User: The target is an SRPBCC domain-containing protein from Clonostachys, and the binder is a 78-residue minibinder.

Target sequence: MGQAYSLFTKIEIDAPPDIVRSVLLDFERHKNWHGTYVFKCLDPKIKPIDLKPGDKLDMEIRGYTFMGYPYPFRFQPTIRENIPELLEWNGGPRMIFNGTHSFIFSYSRENPGGTTFIQSEAFTGLLAFLVGQNWAFGRQSLGHFQALSQDLKTAAEQQANGLGAGVS

Starting binder sequence: MRYEEISPELRRELVEAVFEYLRRKLRLIPGPEEPEVKASVQDVYTVFVPVTSPRGERYLAWAVVFPDGEIYVYLLRR

Folding the sequences together gives this model.
């Protein structure tokens, strides 16, 4: 069984992996640097850094369109892993799409002290083929991953340099 | 696209590269179960390899192989 319906992005971030991960997991400040994905722990007593396999998120993705109209998705994926190298969850709307989404925080080989940030999603379900780049959903998904990666890069590099999100 | 579109030759090359990385860079012992190889729509391959550390700890290694040949490995406790 292949994962022919998987998307990946990879970028270099000039900040240590622990900083990049901490920025991503600071869900309260997420809206300060990114406007498409909204993350919350389903149980408000759990801090994002302490998420464990089996815990759930309450998340919304606002950046999809269908025939030109906004088509936000809200769902409650289940955490599969939360370690310094990997944040991963699984979930999605019923039998239409089920996705395993992974954020990977590797030490950069290219830029010592930095992070190679990899984002991936493996899709299954009746409509998983729409991940193909001939389809609007696939192109939008890749674009959203690229945008999140770039926004995270900007935010994490600012934090590593001691600059806040309000610098303009 | 299905994984059977991965030629047997490419599969062997991917597995050999990942096994070498696991042994040489991470000091992990692949096997005994067969690795699982999957493709993506972007010529990125994933290889799932059962591994054992020298101390006997068991993991599932998730290796991501990019078109430039870079390999990134993540260990999932089993």
């Amino acid at each position: 069984m292949g994962q022919a319906y998987s998307l990946f992005t990879k970028i270099e971030i000039d900040a240590p992996p622990d900083i990049v991960r901490s920025v991503l997991l600071d869900f309260e400040r997420h809206k300060n640097w990114h406007g498409t994905y909204v993350f919350k722990c389903l149980d408000p007593k759990i801090k994002p850094i302490d998420l464990k396999p089996g815990d759930k998120l309450d998340m919304e993705i606002r950046g999809y369109t269908f025939m030109g109209y906004p088509y936000p998705f809200r769902f409650q994926p289940t955490i599969r892993e939360n370690i310094p190298e990997l944040l991963e969850w699984n979930g999605g709307p019923r039998m239409i799409f089920n996705g395993t989404h992974s954020f990977i925080f590797s030490y950069s080989r290219e830029n010592p002290g930095g992070t190679t940030f990899i984002q991936s999603e493996a899709f299954t379900g009746l409509l998983a083929f729409l991940v193909g780049q001939n389809w609007a959903f696939g192109r939008q998904s890749l674009g959203h991953f690229q945008a999140l990666s770039q926004d995270l890069k900007t935010a994490a590099e600012q934090q590593a340099n001691g600059l806040g999100a309000g610098v303009s | 696209m299905r994984y059977e579109e991965i030629s047997p030759e490419l599969r062997r090359e991917l597995v050999e590269a990942v096994f070498e990385y696991l042994r040489r860079k991470l000091r992990l012992i692949p096997g005994p179960e067969e690795p699982e190889v999957k493709a993506s729509v972007q010529d990125v391959y994933t290889v799932f390899v059962p591994v054992t550390s020298p101390r006997g700890e068991r993991y599932l290694a998730w290796a991501v192989v990019f078109p430039d040949g870079e390999i990134y490995v993540y260990l999932l406790r089993r």

How does this design sit on the target?

Advisor: Every structure and binding outcome discussed here is predicted by computer, not measured. The binder lays its sheet against the target's strands. Binder S40, Q42, V44, T46, V64 and F66 gather around target F8, while binder W62 and Y74 lie over target I104. Binder D68 and E70 form salt bridges with target K10 and R109, respectively, and binder Y72 rests against both of those basic residues.

User: What does the mutation Y72G do?

Advisor: Y72, in the binder's fourth strand, touches target K10, R109, T116 and I118. Replacing it with glycine is predicted to be deleterious. The variant has no reliable placement, probably because glycine gives up all that side-chain packing and also loosens the strand. The starting design remains the template, meaning the best design so far, on which each step builds.

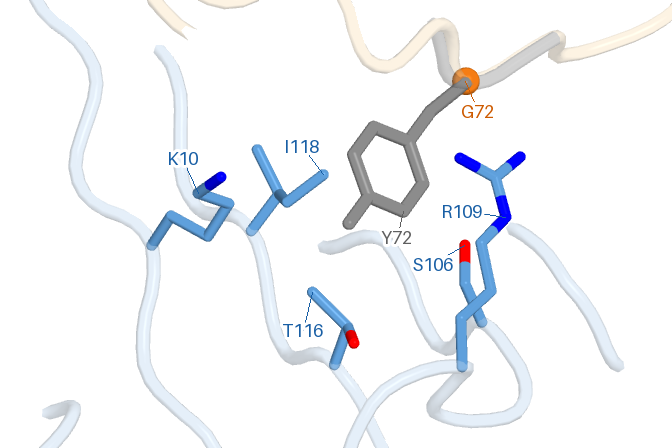
Y72G laid onto the earlier design's pose near target K10, R109, T116 and I118, with the old side chain gray, the new residue orange and target residues blue. These views use one predicted model apiece and draw its polar contacts as dashes; the text follows the consensus of the predictions, so the two can differ.

User: And Y72L, at the same position?

Advisor: Leucine replaces the same ring beside target K10, R109, T116 and I118, and this variant underperforms in silico. Its binding mode is uncertain. Taken with glycine, it suggests that the site needs tyrosine's reach, flat face or hydroxyl, beyond simple hydrophobicity.

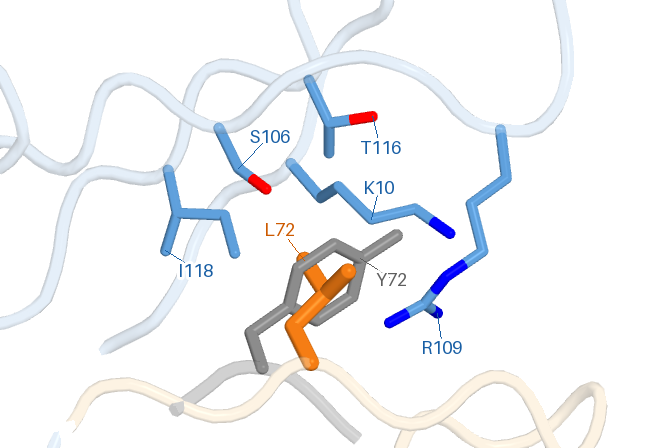
Y72L with target K10, S106, R109, T116 and I118.

User: What about V44Y?

Advisor: Binder V44, in the second strand, lies against target F8. With tyrosine there, the modelled interaction gets weaker, and no dependable complex emerges. Several binder residues already surround F8, so there may be too little room for another ring.

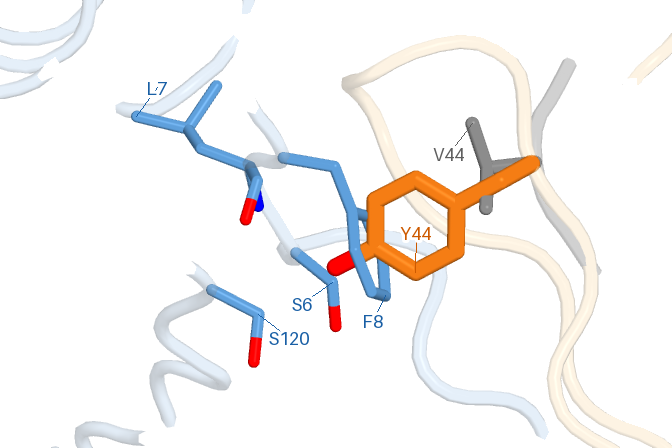
V44Y laid onto the earlier design's pose, beside target S6, L7, F8 and S120.

User: How does F66R fare?

Advisor: F66, in the binder's third strand, contacts target F8, K10 and I118. Arginine is predicted to be deleterious, leaving the binder's position unresolved. It likely loses the aromatic packing while bringing a positive charge close to target K10.

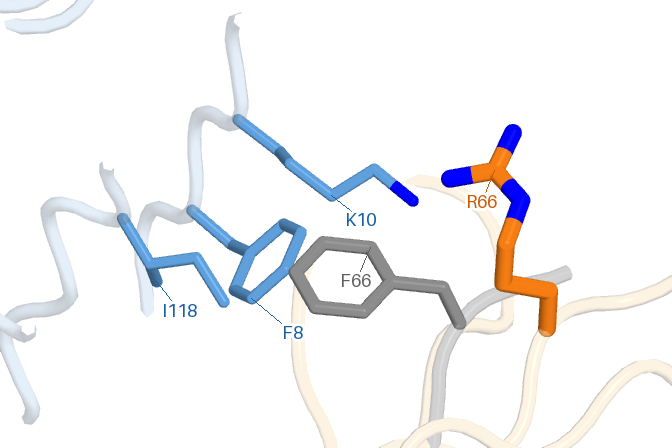
F66R with target F8, K10 and I118.

User: What happens with Y3L?

Advisor: Y3 sits in a loop near the binder's N-terminus and has no lasting contact with the target. The mutation is predicted to be neutral. Leucine meets target Q3 and Y5, and binder V41 picks up target L7, but these additions bring no clear benefit. The template keeps Y3.

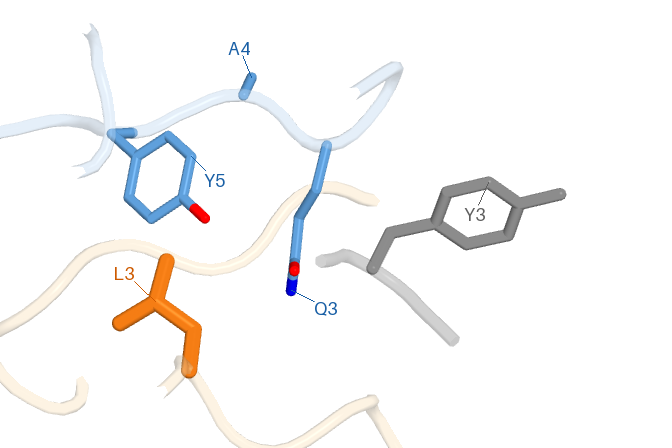
Y3L near target Q3, A4 and Y5, with the old binder laid onto the new pose.

User: And V37F?

Advisor: V37, in the binder's first strand, makes no consistent target contact. The phenylalanine variant underperforms in silico and cannot be placed with confidence. Interface contacts don't explain this, though a bulky ring might disturb the binder's own fold.

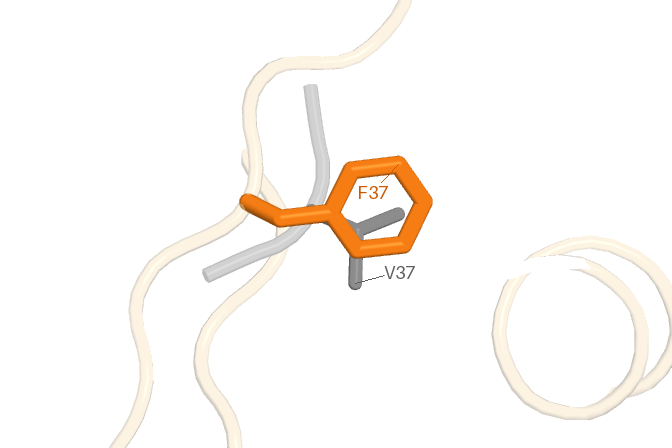
V37F, with no target residue near enough to be drawn.

User: What does Q42V change?

Advisor: Q42, in a binder loop, touches target L7, F8 and L142 and hydrogen-bonds to the backbone of F8. Valine weakens the modelled interaction, and the pose becomes uncertain. Its short, nonpolar side chain cannot form that hydrogen bond, which plausibly costs the loop an anchor.

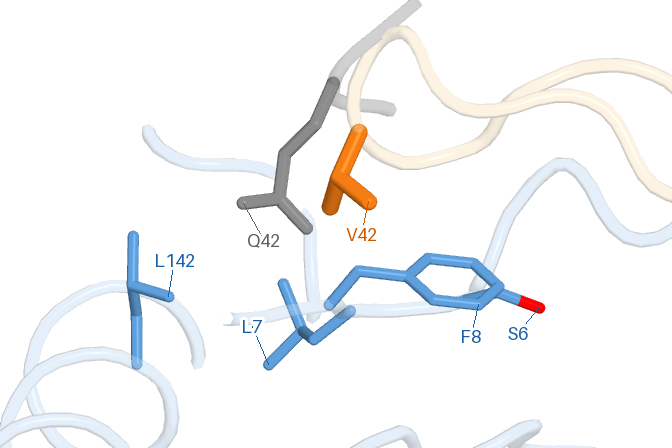
Q42V laid onto the earlier design's pose, with target S6, L7, F8 and L142.

User: How about Y21I?

Advisor: Y21 reaches from the binder's first helix to hydrogen-bond with target R109. This step is predicted to be deleterious, with no trustworthy arrangement of the two chains. Isoleucine lacks the hydroxyl for that bond, a likely cause, although packing within the binder could also change.

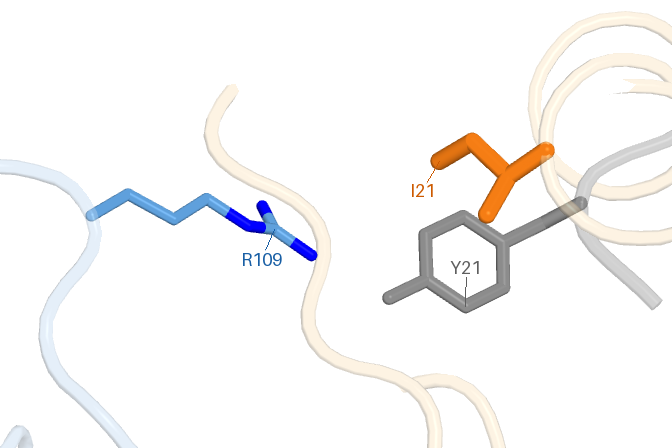
Y21I with target R109.

User: What comes of L76K?

Advisor: Binder L76, in the fourth strand, only grazes target L86. Lysine is predicted to be beneficial. It forms a salt bridge with target E88, and elsewhere binder V41 settles against target L7. That V41 contact also appears with the neutral Y3L, so the charge pair is the likelier reason for the gain. L76K joins the template.

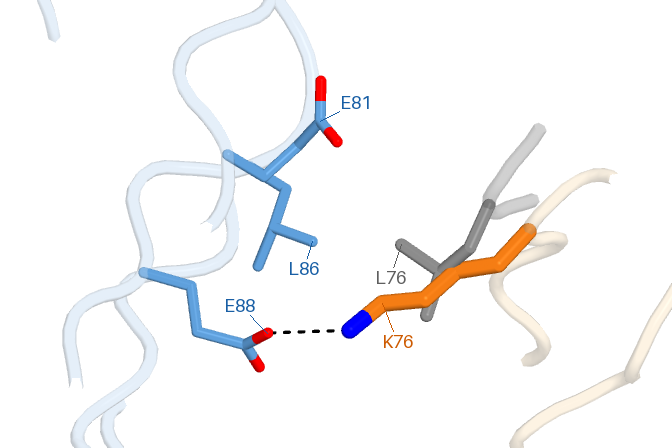
L76K with target E81, L86 and E88.

User: On that template, what does F66W do?

Advisor: Binder F66 here rests against target K10 and I118. The modelled interaction gets far weaker with tryptophan, and no convincing pose remains. The larger ring system may not fit. Since arginine also does worse, the site seems to suit phenylalanine's size as well as its nonpolar character.

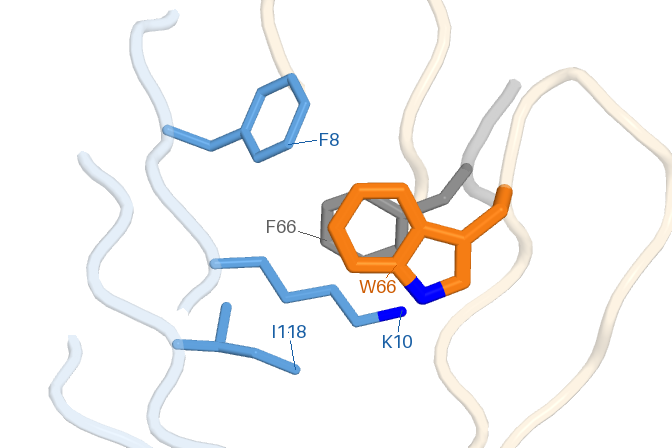
F66W with target F8, K10 and I118.

User: And W62R?

Advisor: In this template, W62 of the binder's third strand covers target S102, I104 and S120. The arginine variant underperforms in silico, and where it would sit is unclear. A flexible, charged side chain is probably a poor substitute for a broad ring over the hydrophobic I104.

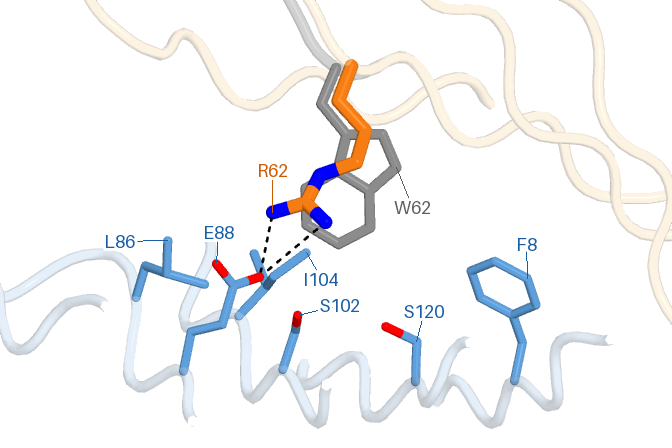
W62R with target F8, L86, E88, S102, I104 and S120.

User: What about Y3F?

Advisor: Binder Y3 now leans on target A4 and Y5. Removing its hydroxyl leaves the modelled interaction about as strong as before. Phenylalanine touches the same residues along with target Q3. As with leucine, contacts at this edge appear to matter little, and the template is unchanged.

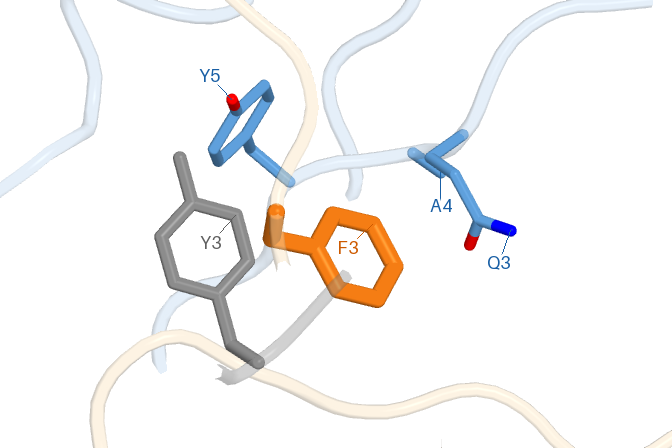
Y3F near target Q3, A4 and Y5, with the old binder laid onto the new pose.

User: How does E5K turn out?

Advisor: E5 is a binder loop residue with no steady partner on the target. Reversing its charge is predicted to be neutral. Lysine just brushes target Q3, so the position is probably too peripheral for its charge to count. E5 stays.

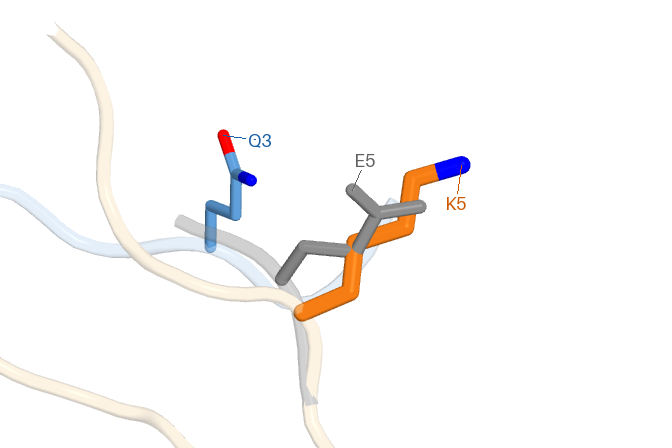
E5K with target Q3.

User: What does T46E do?

Advisor: T46, in the binder's second strand, sits against target F8. With glutamate, the modelled interaction gets stronger. E46 keeps that contact and adds a hydrogen bond to target S6, while binder W62 and F66 also come against F8. The longer side chain seems to reach a polar partner while still packing through its methylene groups, and the closer fit around F8 may contribute. The template now carries T46E+L76K.

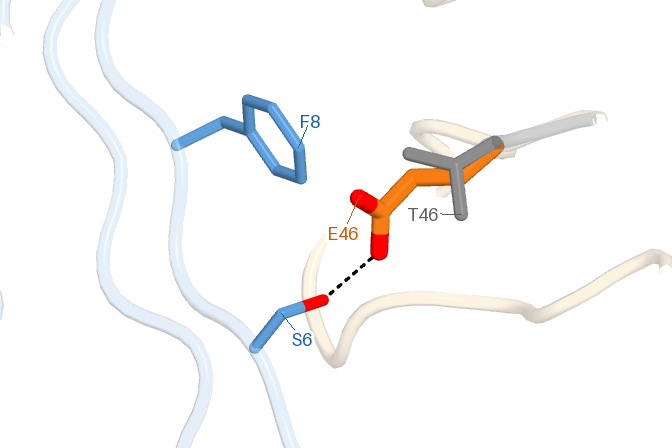
T46E with target S6 and F8.

User: And Y74V?

Advisor: Y74, in the binder's fourth strand, contacts target I104 and hydrogen-bonds to target S106. The valine variant outperforms the template in silico by a wide margin. V74 loses the hydrogen bond but touches target L86 as well as I104. A compact, beta-branched side chain suits a strand and may let the sheets meet more snugly over this hydrophobic patch. Y74V is carried forward.

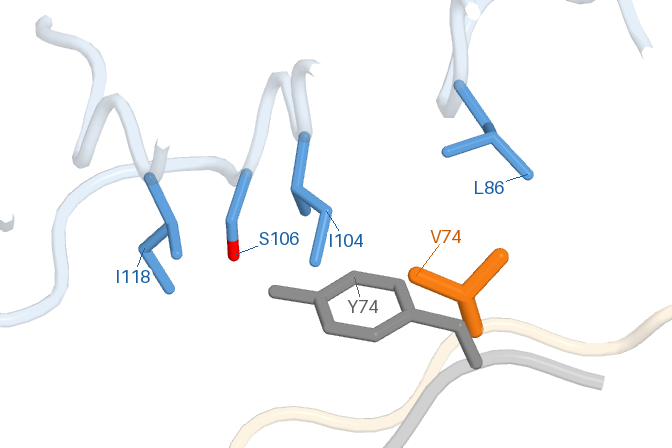
Y74V with target L86, I104, S106 and I118.

User: Which design ranks highest overall?

Advisor: The one with T46E+Y74V+L76K. It far outperforms the starting design in silico, and its interface is predicted with confidence.

Final binder sequence: MRYEEISPELRRELVEAVFEYLRRKLRLIPGPEEPEVKASVQDVYEVFVPVTSPRGERYLAWAVVFPDGEIYVVLKRR

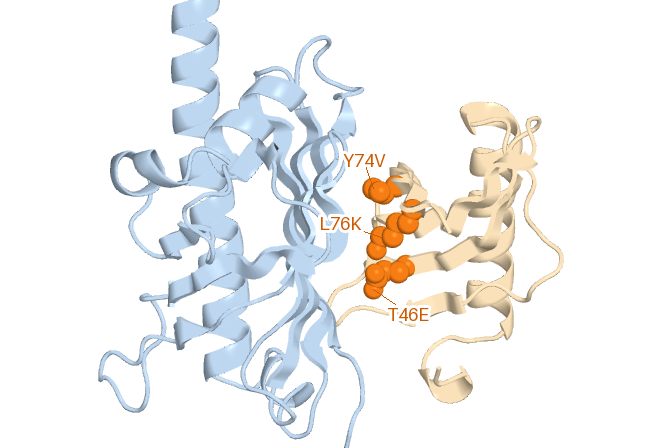
The whole final complex, with the target pale blue, the binder pale orange and the side chains of T46E+Y74V+L76K as orange spheres.

User: So what does this target want from a binder?

Advisor: The predictions favor a sheet with closely fitted nonpolar side chains and polar partners around them. Target F8 is enclosed by binder S40, Q42, V44, E46, W62 and V64. There, the models prefer valine to tyrosine at 44, and long polar side chains at 42 and 46 that hydrogen-bond to the target's F8 backbone and S6. Over target I104, they favor the broad ring of binder W62 alongside a small, branched V74.

Near target K10 and I118, the preferred binder residues are the aromatics F66 and Y72. Charges are matched around this packing: binder D68 with target K10, binder E70 with target R109, and binder K76 with target E88. Only the K76 pairing is probed by a mutation. Target R109 also hydrogen-bonds to binder Y21 and the backbone of binder I71.

The predictions argue against larger rings at binder positions 37, 44 and 66, arginine at 62 or 66, a smaller residue at 72, and nonpolar replacements at 21 or 42. The mutations tried at 3 and 5 make little difference, so an added contact alone is no sign of stronger predicted binding.